Side-chain swaps in a minibinder against a Panacea domain protein

The target is the antitoxin SocA-like Panacea domain-containing protein.

Target sequence: MTMFDAKQIANWFLAKHKAMMIEDDAIDPMTQMKLHKLLYYAQGVYLAVSDDRLFSNDILHWDHGPVVEEVFQEYKGRKSIDDDITEHQLSDFRTVNSDEMVNSVLEAVYDKYAEYSGSQLRNMTHSERPWMETKHNEVIPVELIRDYFKSEVVE

Starting binder: SLDEASKETDKAVEAERNSPKKQKQILTYAMLRFDVTASESKGIEDAAEEAGETETAEEAAETVEKAEKYDEKYKQAYKKVKAQ

Computed backbone of the complex, before any changes:
Amino acid sequence: MTMFDAKQIANWFLAKHKAMMIEDDAIDPMTQMKLHKLLYYAQGVYLAVSDDRLFSNDILHWDHGPVVEEVFQEYKGRKSIDDDITEHQLSDFRTVNSDEMVNSVLEAVYDKYAEYSGSQLRNMTHSERPWMETKHNEVIPVELIRDYFKSEVVE
Amino acid sequence: SLDEASKETDKAVEAERNSPKKQKQILTYAMLRFDVTASESKGIEDAAEEAGETETAEEAAETVEKAEKYDEKYKQAYKKVKAQ
Repeated sequence: MTMFDAKQIANWFLAKHKAMMIEDDAIDPMTQMKLHKLLYYAQGVYLAVSDDRLFSNDILHWDHGPVVEEVFQEYKGRKSIDDDITEHQLSDFRTVNSDEMVNSVLEAVYDKYAEYSGSQLRNMTHSERPWMETKHNEVIPVELIRDYFKSEVVE
Repeated sequence: SLDEASKETDKAVEAERNSPKKQKQILTYAMLRFDVTASESKGIEDAAEEAGETETAEEAAETVEKAEKYDEKYKQAYKKVKAQ
């Protein structure tokens, strides 16, 4: 029952990361590359634990790893995303967190993956079946993501 | 502590009484801090309940409740500044 727009999930990560930056000035701003990888891992973990999509948007195979096109267009031309958090983004954070399973998945994904750089995450995705088995600029099949994450990441 | 974070927020907002723009920024960050604390503590509460860690679960639940109360406080304060 909790299928979001990927921009809402992106706003969750942007809000979470900004809060971490406020508490620790050694933490660098979110990069667009890292944001896309966090979205990919969030979708994959959620598929593995729930068999449902976290967000409705497709994830595409691009040269630099999995990408959500709608989020890319939102931040086109931006390498670093260091804007102040808006009221709308906070509202999305709250809305997404109202689902307890989604809250748990996103916190776990952030804890595990956000310590890596965008480049490190990109390289990780390049060695994973979903990206490797999908052709350039094609949609990475949801079933492939789910099956990979069930066998290699969650279980 | 959450109480200390709230005190710091109130002080900073008062210091910027002549700048609604800066007040909104301070309040947005306060809401963010309390929202994130609640999010993290809900995760801790759930994990502790599954592990049978009753004291940890109770402490996490209290943190959630307090963080949500402060978040609501600053959401209302933000609305007042925005209406100016």

Every structure and every verdict on binding here is computed, not measured.

If the Gly43His variant of the starting binder were made, would it lose grip on the target?

Prediction: No, its grip would tighten. Gly43, in the binder's second helix, only grazes target Asn103, whereas histidine rests against Ser104 and Glu107, probably covering surface that glycine cannot reach. This variant becomes the baseline, the best design so far, on which further swaps are made.

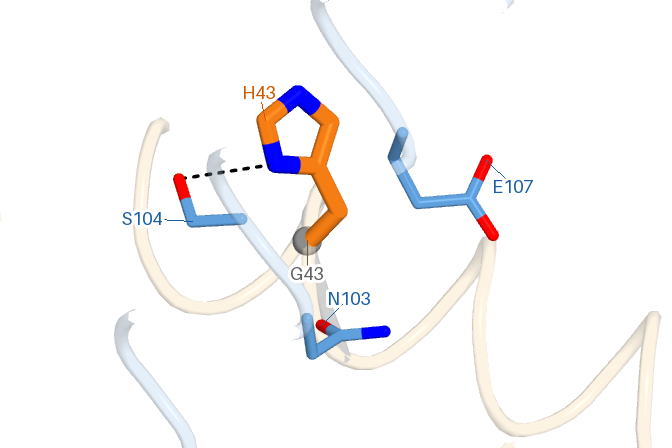
Gly43His beside target Asn103, Ser104 and Glu107, with the old residue gray, the new one orange and the target's residues blue. Dashes in these pictures mark polar contacts in a single prediction; a bond that most other predictions lack is treated as absent in the text.

Would the Leu32Arg variant bind less well than the baseline?

Prediction: Yes, far less well. Leu32, in helix 2, nestles among target Ala15, Lys18, Ala19 and Leu90. With arginine, no reliable bound arrangement emerges, suggesting that this largely nonpolar pocket rejects a long, charged side chain. Leucine stays.

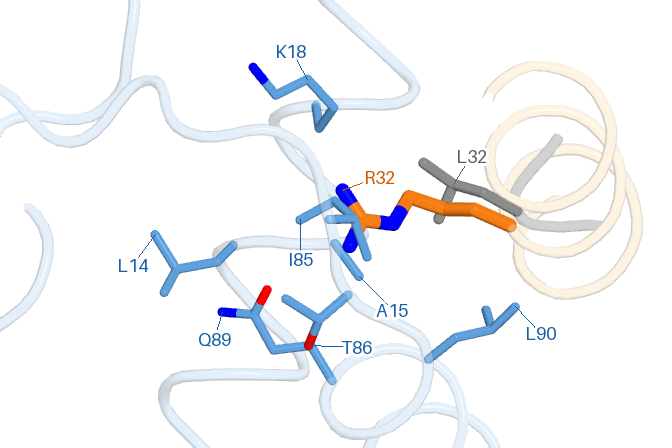
Leu32Arg laid onto the earlier pose, near target Ala15, Lys18, Ile85 and Leu90.

Can Thr9Phe be regarded as beneficial for engaging the target?

Prediction: No, it is inconsequential. Position 9 lies in helix 1, where neither side chain keeps up any contact with the target. The baseline is unchanged.

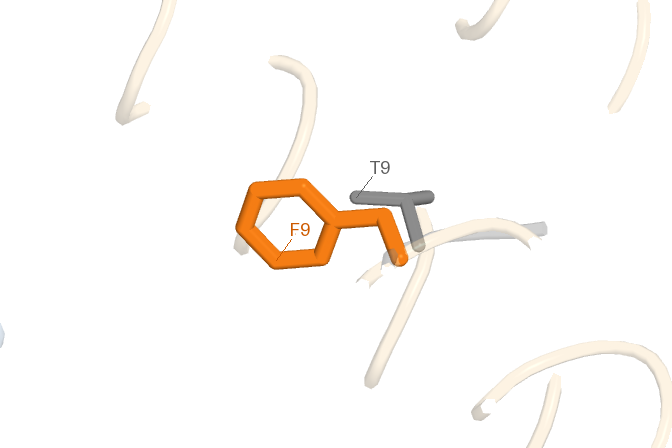
Thr9Phe, with no target residue near enough to draw.

Is Glu40His + Tyr78Arg harmful or helpful?

Prediction: Harmful, apparently. In helix 2, position 40 trades a salt bridge with target Lys16 and a like-charge encounter with Glu107 for a backbone hydrogen bond to Glu107. In helix 3, Arg78 replaces tyrosine's hydrogen bond to target Glu87 with a salt bridge, while binder Lys82 loses its own bridge to that residue. The losses may outweigh the gains, but neither swap can be blamed alone. Both are dropped.

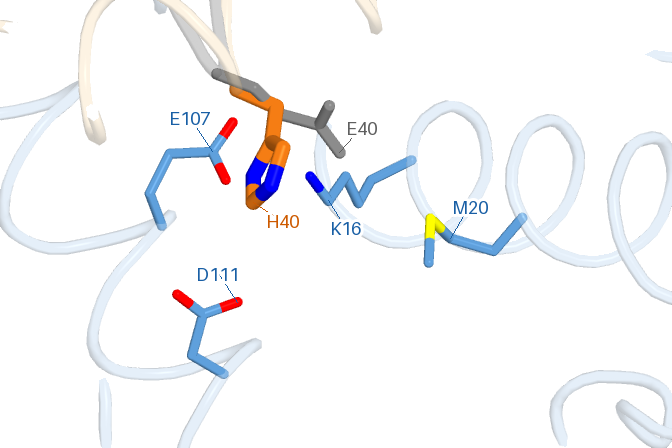
Glu40His near target Lys16, Met20, Glu107 and Asp111.

Is binding preserved in the Asp46Ala variant?

Prediction: Preserved and improved. Asp46, in helix 2, presses its negative charge against target Glu100. Alanine only brushes Glu100 and Ser104, which likely relieves repulsion, and binder Ser39 gains a backbone hydrogen bond to target Asn103. The swap joins the baseline.

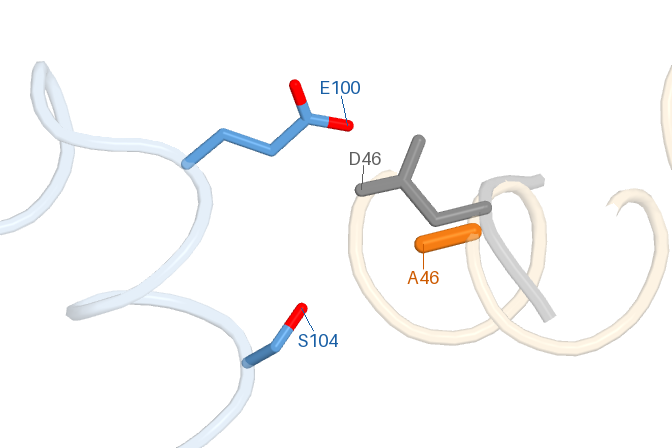
Asp46Ala beside target Glu100 and Ser104.

Is binding diminished in the Val36Trp variant?

Prediction: Yes, greatly diminished. Val36, in helix 2, fits against target Lys16, Ala19 and Phe93. With tryptophan the binder docks differently, and the ring meets target Ile85 and Glu87, presumably because it is too large for the original space. Valine is retained.

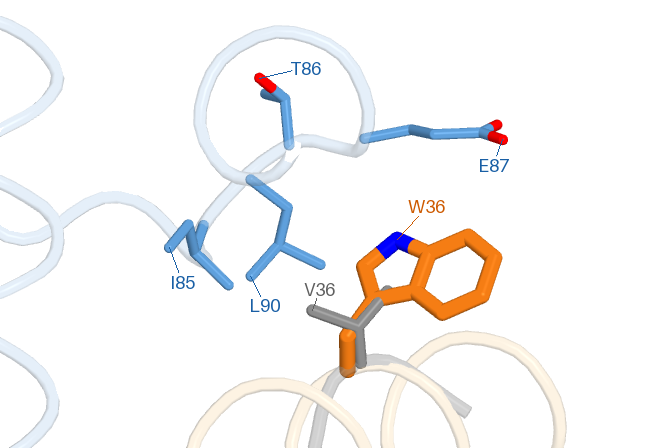
Val36Trp near target Ile85, Glu87 and Leu90, with the old binder laid onto the new pose.

If the Asp71Val variant were made, would its grip loosen?

Prediction: No, it would tighten. Asp71, in helix 3, forms a salt bridge with target Arg94, which valine hardly reaches. Binder Lys75 now leans on Arg94, while binder Met31 leaves target Leu90. These contacts do not readily explain the gain. The swap is carried forward.

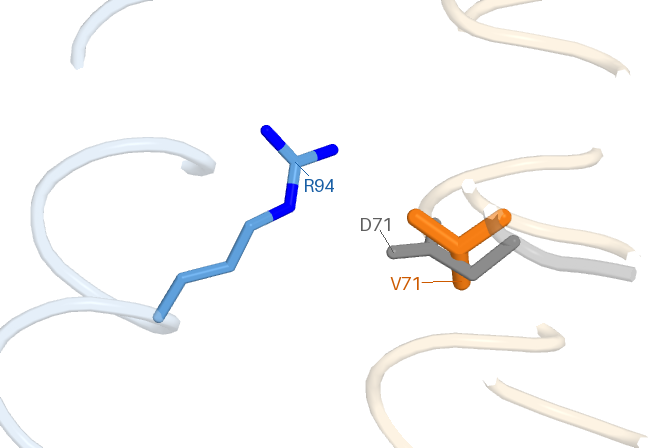
Asp71Val beside target Arg94.

Would the Glu45Arg + Tyr78Thr variant bind less well than the baseline?

Prediction: No, it would bind better. Glu45, in helix 2, has no lasting target contact, but arginine just reaches target Glu100. Threonine at 78 keeps little of tyrosine's contact with target Glu87, and binder Tyr29 settles against target Asp84. A positive charge near Glu100 may help, though the two swaps cannot be credited separately. Both enter the baseline.

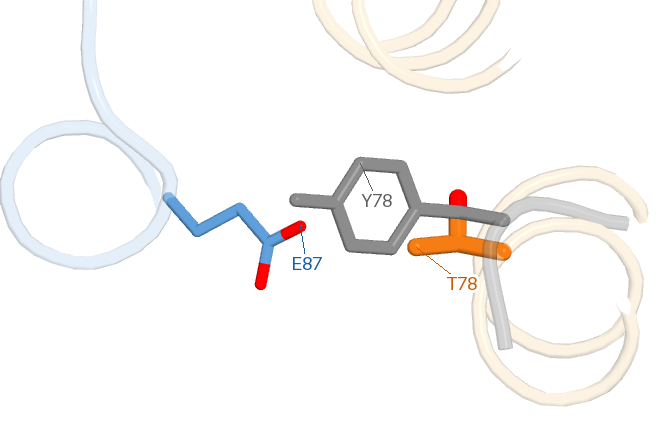
Tyr78Thr beside target Glu87.

Can Arg33Glu be regarded as beneficial for engaging the target?

Prediction: No, it makes little difference. Arg33, in helix 2, pairs with target Glu23. With the charge reversed, the binder sits differently, and Glu33 touches target Leu90 and pairs with Arg94. One salt bridge may compensate for the other, but the baseline keeps arginine.

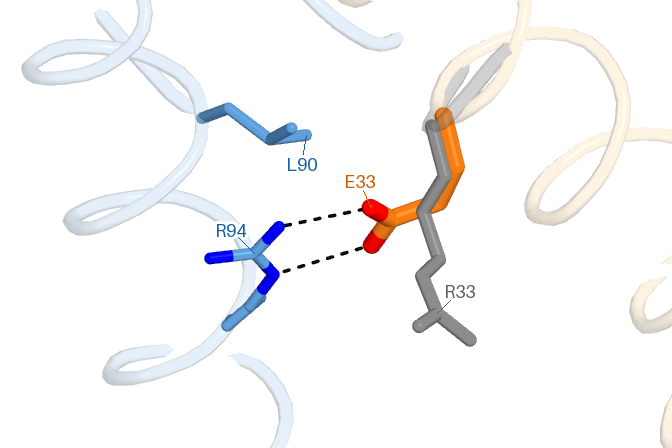
Arg33Glu near target Leu90 and Arg94, with the old binder laid onto the new pose.

Is Glu40Lys harmful or helpful?

Prediction: Neither, apparently. Lysine gives up the salt bridge to target Lys16, but it removes a negative charge beside target Glu107 and makes a backbone hydrogen bond there. The effects plausibly cancel, and the swap is not kept.

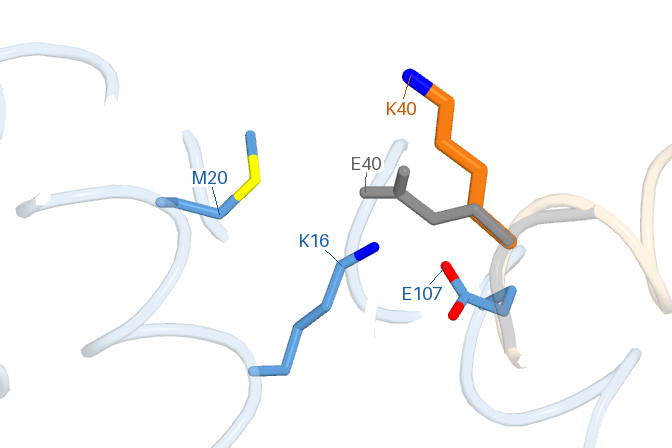
Glu40Lys near target Lys16, Met20 and Glu107.

Is binding preserved in the Ser39Glu variant?

Prediction: No, it is sharply reduced. Ser39, in helix 2, lies against target Phe93 and hydrogen-bonds to Asn97, Asn103 and Glu107. Glutamate merely rests on Asn97. Binder Val36 also loses touch with target Lys16, and binder His43 loses a hydrogen bond to target Ser104. A longer, charged side chain seems to disrupt this polar network, despite new contacts from binder Gln25 and Met31. Serine stays.

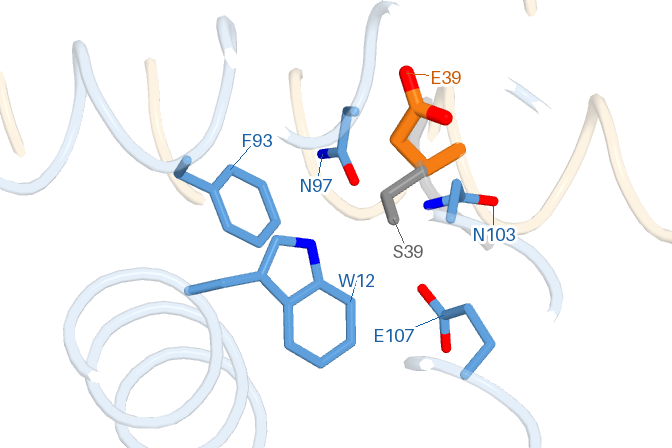
Ser39Glu among target Trp12, Phe93, Asn97, Asn103 and Glu107.

Is binding diminished in the Tyr29His variant?

Prediction: No, it is about the same. Tyr29, in helix 2, contacts target Ile22 and Asp84 and hydrogen-bonds to the latter. Histidine keeps only the Ile22 contact, so the link to Asp84 appears dispensable. The baseline stands.

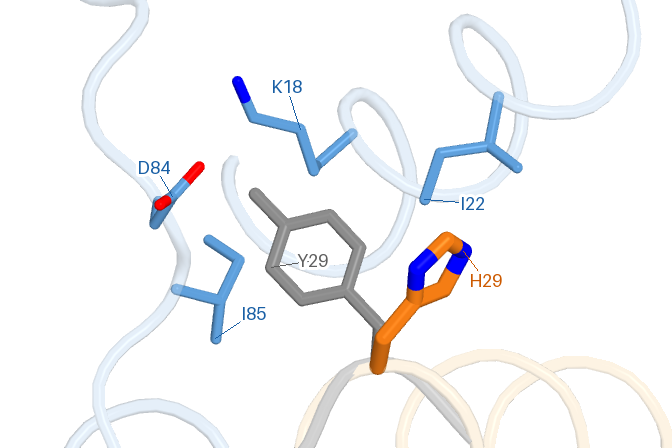
Tyr29His near target Lys18, Ile22, Asp84 and Ile85.

If the Glu40Arg variant were made, would it lose grip on the target?

Prediction: No, its grip would stay much the same. Arginine turns the salt bridge with target Lys16 into a meeting of like charges, but ends a similar mismatch with target Glu107. Between opposite charges, either sign seems to be a compromise. Glutamate remains.

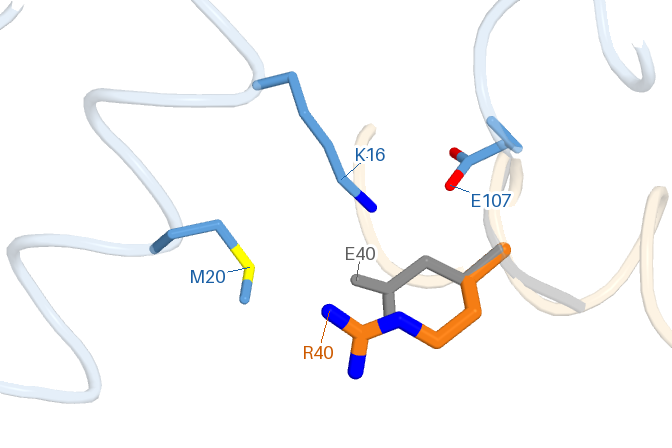
Glu40Arg near target Lys16, Met20 and Glu107.

Would the Leu32Lys variant bind less well than the baseline?

Prediction: Yes, far less well. Without leucine's fit among target Ala15, Lys18, Ala19 and Leu90, the binder cannot be placed with confidence. As with arginine, burying a charge is a likely cost. The swap is discarded.

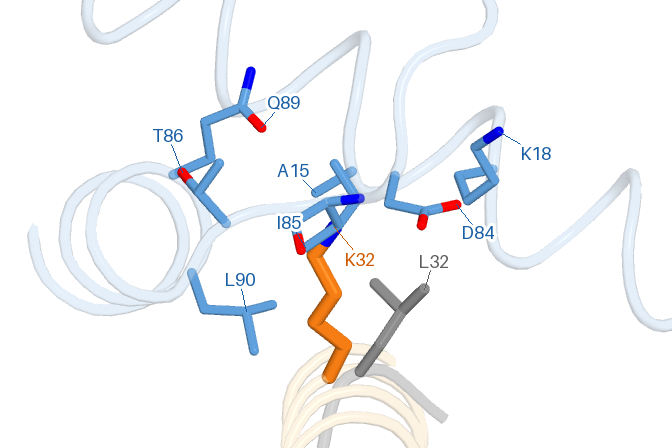
Leu32Lys laid onto the earlier pose, near target Ala15, Lys18, Ile85 and Leu90.

Can Leu32Phe + Ala46Leu be regarded as beneficial for engaging the target?

Prediction: No, it is highly detrimental. Phenylalanine puts a rigid ring where Leu32 fits, and Leu46 adds bulk where alanine skims target Glu100 and Ser104. No dependable complex results. Crowding at either site could be responsible, and neither swap is kept.

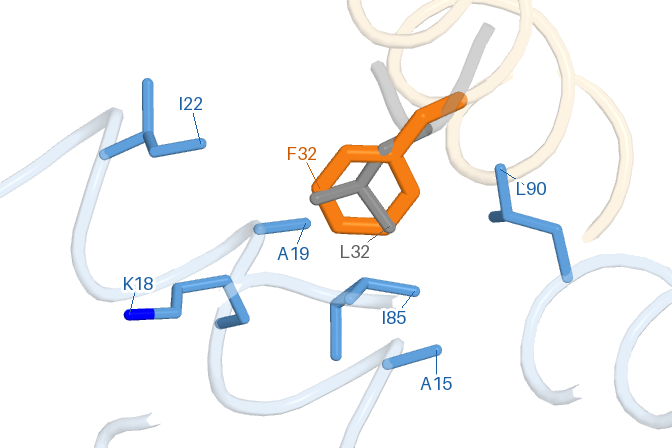
Leu32Phe near target Ala15, Lys18, Ala19 and Leu90.

Is Asp35Met harmful or helpful?

Prediction: Very harmful, apparently. Asp35, in helix 2, sits against target Phe93 and Arg94 and forms a salt bridge with the latter. Uncharged methionine cannot make that bridge, and the binder takes up a different position, with Met35 against target Lys18, Ile22 and Ile85. The charge pair probably helps hold the helix in place. Aspartate is retained.

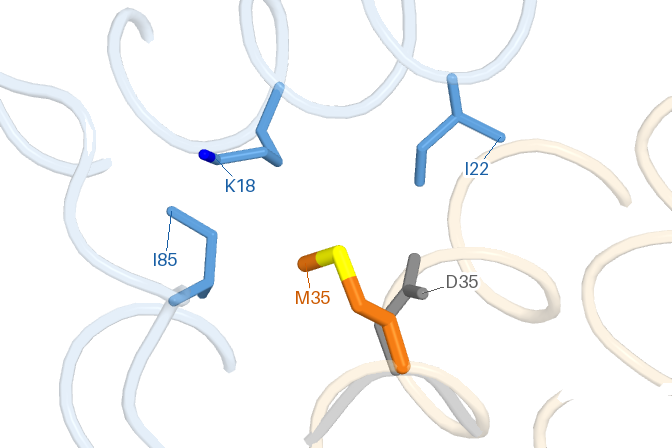
Asp35Met near target Lys18, Ile22 and Ile85, with the old binder laid onto the new pose.

Is binding preserved in the Leu32Trp variant?

Prediction: No, it is greatly reduced. Leucine's contacts again give way to an uncertain placement. Tryptophan is uncharged and largely nonpolar, so the target's pocket appears to select for size and shape as well. The baseline keeps leucine.

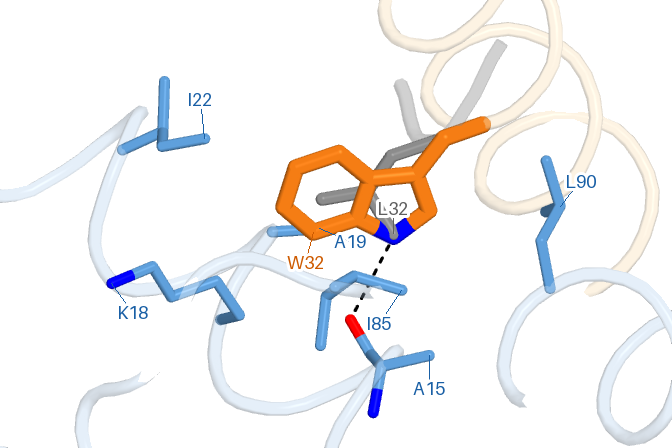
Leu32Trp near target Ala15, Lys18, Ala19 and Leu90.

The best design overall carries Gly43His + Glu45Arg + Asp46Ala + Asp71Val + Tyr78Thr. It is predicted to bind far better than the start, with a confidently modelled interface.

Final binder: SLDEASKETDKAVEAERNSPKKQKQILTYAMLRFDVTASESKHIRAAAEEAGETETAEEAAETVEKAEKYVEKYKQATKKVKAQ

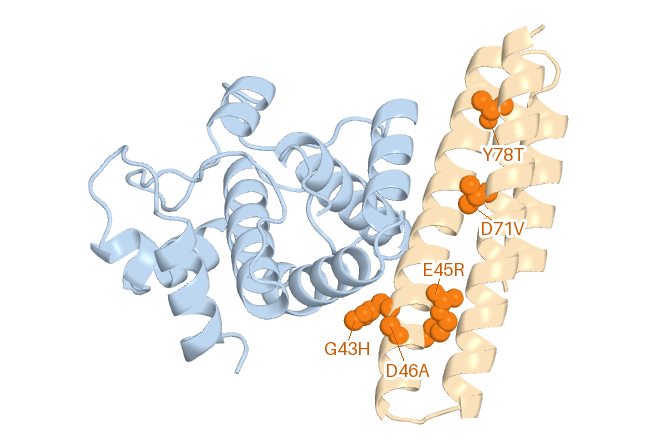
The final complex, with the target pale blue, the binder pale orange and side chains that differ from the start as orange spheres.

What does this target want from a binder?

The predictions favor an interface carried by helix 2, with leucine at 32 in the pocket around target Ala15 and Leu90, a compact valine at 36 against target Ala19 and Phe93, and a small hydrogen-bonding serine at 39. They also favor aspartate at 35 opposite target Arg94, histidine at 43 against target Ser104 and Glu107, and a small neutral residue at 46 near target Glu100. Valine is preferred to aspartate at 71, and Arg45 and Thr78 are supported only as a pair.

Binder positions 29, 33 and 40 tolerate the single swaps tried, although reversing the charge at 33 shifts the pose. The predictions argue against positive charge or large rings at 32, methionine at 35, bulk at 36 and acidic side chains at 39 or 46.